Tuning a minibinder against a DUF952 protein

The target is a DUF952 domain-containing protein from a Saprospirales bacterium. Its binding site spans helices and loops, mixing acidic side chains and serines with histidines, tyrosines and small nonpolar patches.

Target sequence: MNIIYHIVAVSSWEEQVELPNYIHASLDQEGFIHTSRAAQIAGVLDRYYSGINDLLKLTIDTDLLDATSTLKEELAESIGEIFPHVYGPINKSAIVSIEKIR

Starting binder, 77 residues: MIDYSRMSYEDRVKVFRIDMQPYSVEIKDLEALLANPDTSEERRAAAEKTLAKARATIAHILEQLGVDPEDVARLAQ

Predicted complex (target, then binder):
């Protein structure tokens, strides 16, 4: 079982709702989309999204990612913690749940 | 390619604030690493590379959304 999560603004998600794939600006500049494991979400919200509302949590089943994307576990240098990174777009069929988290 | 033309300017400013904040936090953490004389040469090099990418990502988000950074600061108040 390989579940990861992505935090996204409601408005950003809504602009992509009809597209076959989800993309983020990080994909062009960093080469990957930032994701998190379940145990990392609280820290991500506290550290990176303090004081921010209107956020969705996307639940992604990595077994359902299509062949254009590769999952890598990589060190986030700023905090010394290993996070999952998705190198490529995330097909909408791999997004198995969407939850407004605050 | 996301088409932001249907989103109001005010909403685009909000999205920019949300999307850039993680990178702003990361940049502060990386700047602290680079200011610390005890940071190893290897870690310093990796931090400089990551810092450049974070700044480039903010610039890219700004360009995609077509917002004025001064408006971001004003609307956050």

The binder meets this site with an N-terminal loop and two helices. All structures and binding effects here are computed predictions rather than laboratory measurements. Each mutant carries replacements in the binder and is compared with the baseline, the best design so far.

Is R6S/H60E predicted to bind better or worse than the starting baseline?

Result: Worse; predicted binding drops. In helix 2, binder His60 lies against target Ala25, Asp28 and Gln29 and hydrogen-bonds to Asp28. Glu60 keeps only the Gln29 contact, while Ser6 in the binder's loop gains a hydrogen bond to target Glu15. Repulsion from target Asp28 may contribute, though the two replacements are not tested separately.

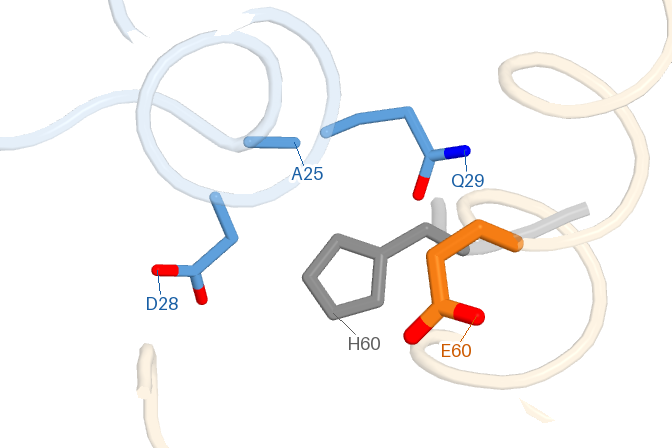
H60E near target Ala25, Asp28 and Gln29, with the old side chain gray, the new one orange and target residues blue. The close-ups each come from a single predicted structure, whose polar contacts are dashed; a bond that most other predictions lack is treated as absent in the text.

Should D19Y be avoided?

Result: Yes, modelled binding drops. Binder Asp19, in helix 1, only grazes target Ser12 and His24. Tyrosine rests against Ser12 and hydrogen-bonds to it, so the contacts alone do not explain the loss. The ring's bulk or the missing negative charge may outweigh the new bond.

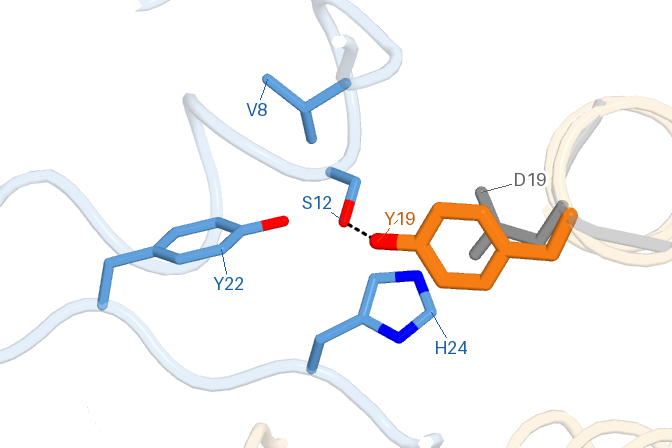
D19Y with target Val8, Ser12, Tyr22 and His24.

Does E26R damage binding to the target?

Result: It doesn't; predicted binding improves. Binder Glu26, in helix 1, scarcely reaches target Tyr48 and Ser78, whereas arginine packs against both and against target His34. Its length probably fills the space better, and its positive charge may suit this acidic site. E26R joins the baseline.

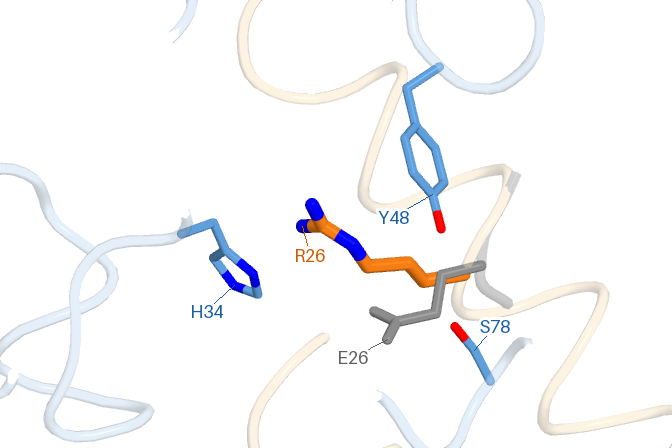
E26R with target His34, Tyr48 and Ser78.

Is there any binding penalty from Q21W?

Result: Yes, a penalty is predicted. In helix 1, binder Gln21 hydrogen-bonds to the backbone of target Tyr48 and Ser50 and touches Ile52. Tryptophan lies against Tyr48 and Ile52 but makes neither bond. A larger nonpolar surface seems a poor exchange for a well-placed amide.

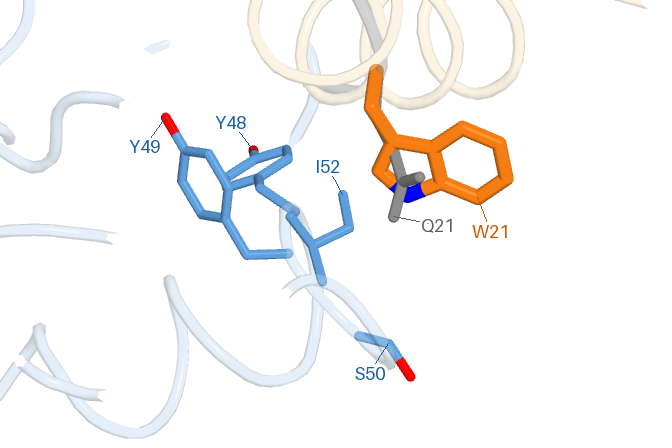
Q21W with target Tyr48, Tyr49, Ser50 and Ile52.

Is the K53Y mutant likely to gain or lose affinity?

Result: Likely neither; affinity is expected to hold. Binder Lys53, in helix 2, rests against target Glu30, while tyrosine only brushes Gln29 and Glu30. The lysine contact apparently contributes little, and the baseline stays as it is.

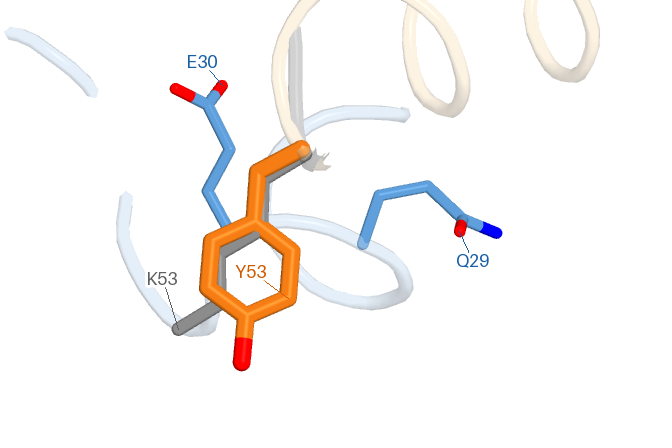
K53Y beside target Gln29 and Glu30.

How does A56Y/I61Y alter the interaction with the target?

Result: The modelled interaction is diminished. Both helix 2 positions keep their partners, target Gln29 for position 56 and target Ala25 for position 61. Nearby, binder Thr57 loses its hydrogen bond to target Glu30, and binder His60 loses contact with target Gln29. The added bulk may unsettle the helix, but neither tyrosine can be singled out.

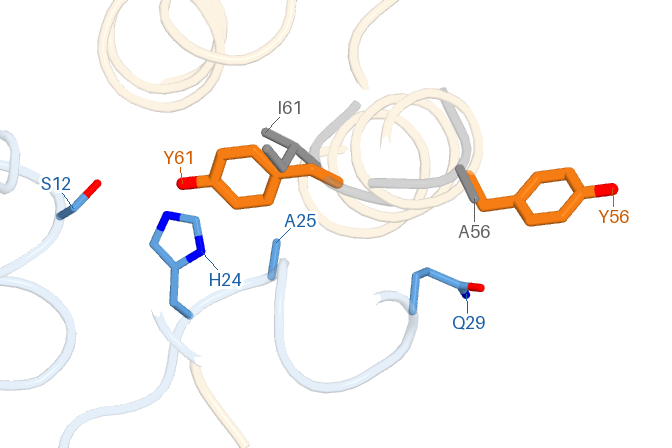
I61Y and A56Y with target Ser12, His24, Ala25 and Gln29.

Would M1V/H60R bind better or worse than the baseline?

Result: Far worse; computed binding drops sharply. Binder position 1 skims target Ile23 with either side chain. Binder Arg60 hydrogen-bonds to target Gln29 but gives up histidine's contacts with Ala25 and Asp28, and binder Tyr23 loses its bond to target His34. Mutants with either charge at position 60 fare worse, suggesting that histidine's shape matters, although each carries a second replacement.

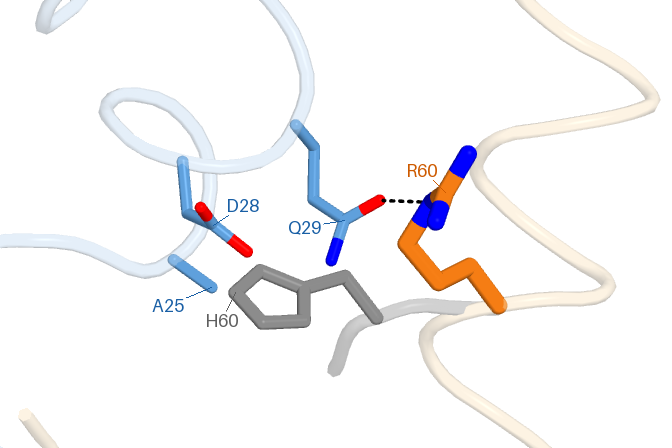
H60R with target Ala25, Asp28 and Gln29.

Should a designer steer clear of P22M/Q64L?

Result: Yes, predicted binding falls steeply. Binder Pro22, in helix 1, nestles against target Tyr48 and Tyr49, and methionine keeps only Tyr48. In helix 2, binder Leu64 loses glutamine's faint contact with target Ala25. Proline rings often stack well on aromatic rings, so losing that fit is a plausible, unproven cause.

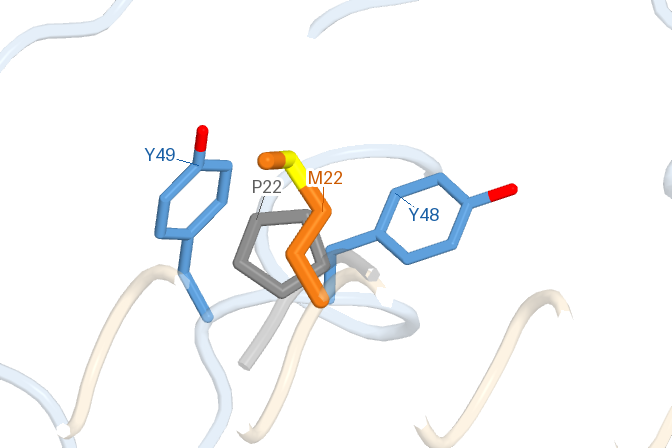
P22M beside target Tyr48 and Tyr49.

Does L30V harm binding?

Result: It does; modelled binding suffers badly. Binder Leu30, in helix 1, sits against target Glu77 and Ser78, while the shorter valine hardly reaches Ser78. Binder Arg26 also parts from Ser78, and binder Tyr23 loses its bond to target His34. Leucine's shape appears to help seat this stretch of helix.

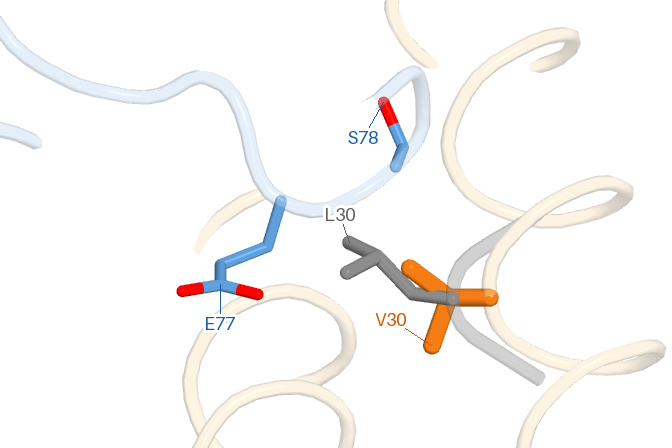
L30V beside target Glu77 and Ser78.

Does Y4H/A56Y carry a binding penalty?

Result: None is predicted, and no bonus either. In the binder's loop, His4 packs against and hydrogen-bonds to target Glu15, which tyrosine only grazes. Binder Tyr56 keeps its contact with target Gln29, but binder Thr57 again loses its bond to target Glu30, along with contacts to Ala25 and Ser26. Gain and loss may cancel, and neither replacement is kept.

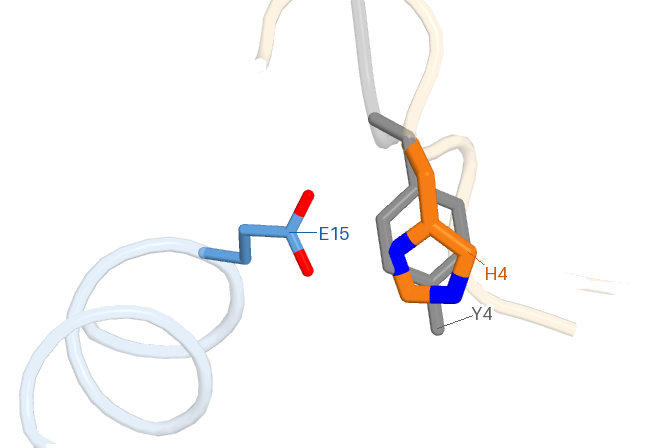
Y4H beside target Glu15.

Is D29Y expected to raise or lower affinity?

Result: It is expected to lower affinity greatly. Position 29, in helix 1, touches target Ser78 with either side chain, so its own contacts explain little. Farther away, binder Gln21 loses its backbone bonds to target Tyr48 and Ser50, hinting that the bulky ring shifts the helix.

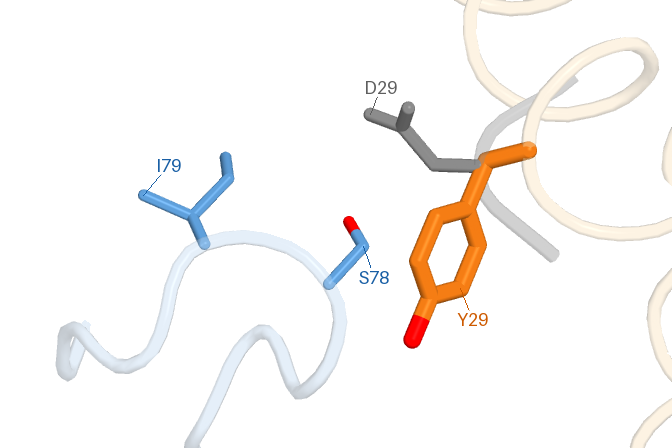
D29Y with target Ser78 and Ile79.

What does R6Q/Q64L do to the interaction?

Result: It leaves the computed interaction about the same. Binder Arg6 brushes target Glu15 and Glu18, and glutamine brushes only Glu15. Binder position 64 stays at the fringe of target Ala25. Such marginal contacts seem to matter little, and the baseline is unchanged.

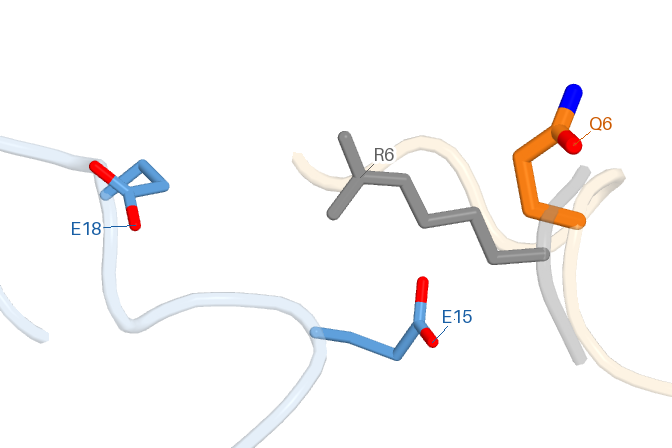
R6Q with target Glu15 and Glu18.

If you are considering V25A, should you expect better or worse binding?

Result: Worse; predicted binding drops. Alanine at this helix 1 position still touches target Tyr48, as valine does. However, binder Gln21 loses its bond to that tyrosine's backbone, and binder His60 no longer packs against target Asp28. Valine's extra methyl groups may steady the fit.

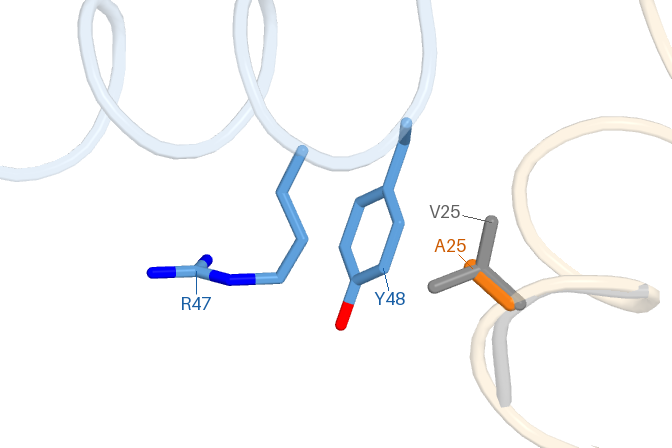
V25A beside target Arg47 and Tyr48.

Is D19E a replacement to avoid?

Result: No, it boosts predicted binding. Where binder Asp19 falls just short of target Ser12 and His24, glutamate hydrogen-bonds to His24. An extra methylene probably supplies the reach while keeping the carboxylate that tyrosine lacks. D19E joins E26R in the baseline.

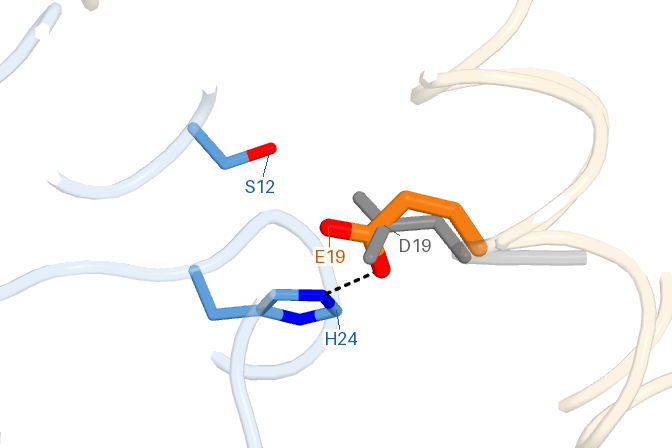
D19E with target Ser12 and His24.

Does M1F/L30F impair binding?

Result: It does; computed binding suffers. Binder Phe1 only skims target Leu19 and Ile23, and binder Phe30 retains leucine's contacts with target Glu77 and Ser78. Yet binder Tyr23 loses its bond to target His34, and binder Arg26 and Ala46 separate from target Ser78 and Glu77, respectively. The ring at position 30 may fit poorly, though M1F could contribute.

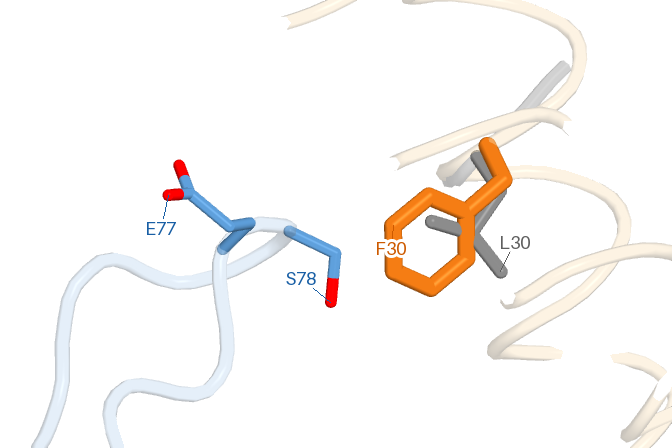
L30F beside target Glu77 and Ser78.

Is there a binding cost to V15L/Q64L?

Result: None; the prediction is a bonus. Binder Val15, in helix 1, is only loosely near target Ser11 and Ser12, whereas leucine settles against Ser12. Position 64 remains marginal beside target Ala25. The contacts point toward leucine's longer reach at position 15, but the gain belongs to the pair, and both enter the baseline.

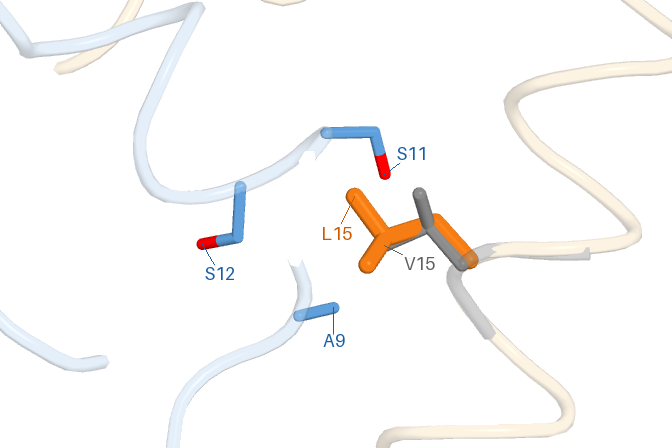
V15L with target Ala9, Ser11 and Ser12.

Is the R43K mutant likely to gain affinity or lose it?

Result: Likely neither; predicted affinity holds. Binder Arg43, in helix 2, forms a salt bridge with target Glu77 and hydrogen-bonds to its backbone. Lysine makes no lasting target contact, but binder Thr50 gains a hydrogen bond to Glu77, which may compensate. The baseline keeps arginine.

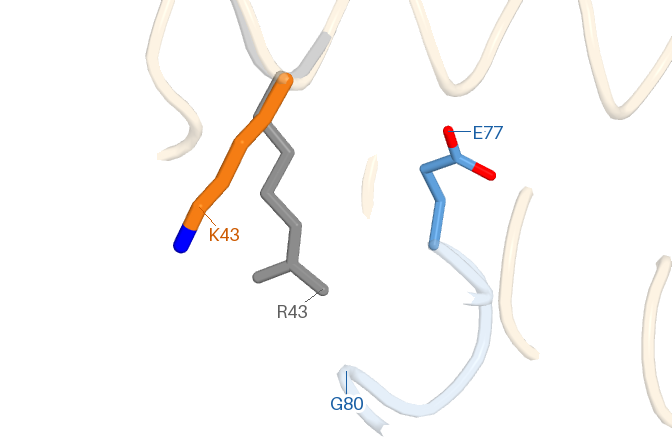
R43K with target Glu77 and Gly80.

How does R43Y change the interaction?

Result: The modelled interaction is about as strong as before. Tyrosine gives up the salt bridge but keeps the bond to the backbone of target Glu77 and lies against Leu75 and Glu77. Binder Thr50 again bonds to that glutamate. The salt bridge appears dispensable, but with no gain, R43Y is not adopted.

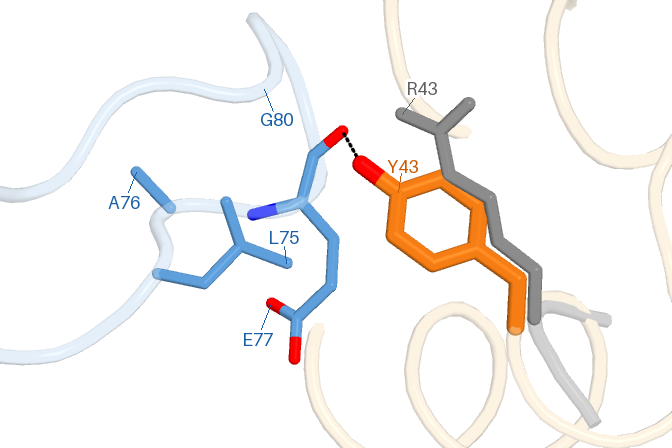
R43Y with target Leu75, Ala76, Glu77 and Gly80.

The best design overall is V15L/D19E/E26R/Q64L. It is predicted to bind far better than the starting binder, and its interface is modelled with confidence.

Final sequence: MIDYSRMSYEDRVKLFRIEMQPYSVRIKDLEALLANPDTSEERRAAAEKTLAKARATIAHILELLGVDPEDVARLAQ

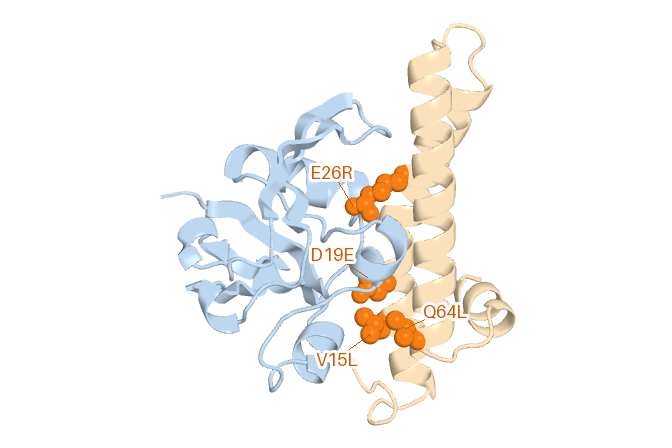
The final complex, with the target pale blue, the binder pale orange and side chains that differ from the start as orange spheres.

The predictions favor a binder whose helix 1 reaches the target without crowding it. That means arginine at 26 against target His34, Tyr48 and Ser78, glutamate at 19 for target His24, and probably leucine at 15 against target Ser12. They also favor keeping binder Gln21 for its backbone hydrogen bonds, Val25 against target Tyr48, Leu30 against target Glu77 and Ser78, and Asp29, which forms a salt bridge with target Arg47 in the final model. Binder Pro22, on the target's paired tyrosines, and His60, bonded to target Asp28, look worth preserving too, though that evidence comes from double mutants.

The predictions disfavor large aromatic side chains at binder positions 19, 21 and 29, and shorter side chains at 25 and 30. Positions 43 and 53 tolerate the replacements tried. Overall, they favor modestly lengthening side chains that nearly reach the target while leaving the close fits on helix 1 intact.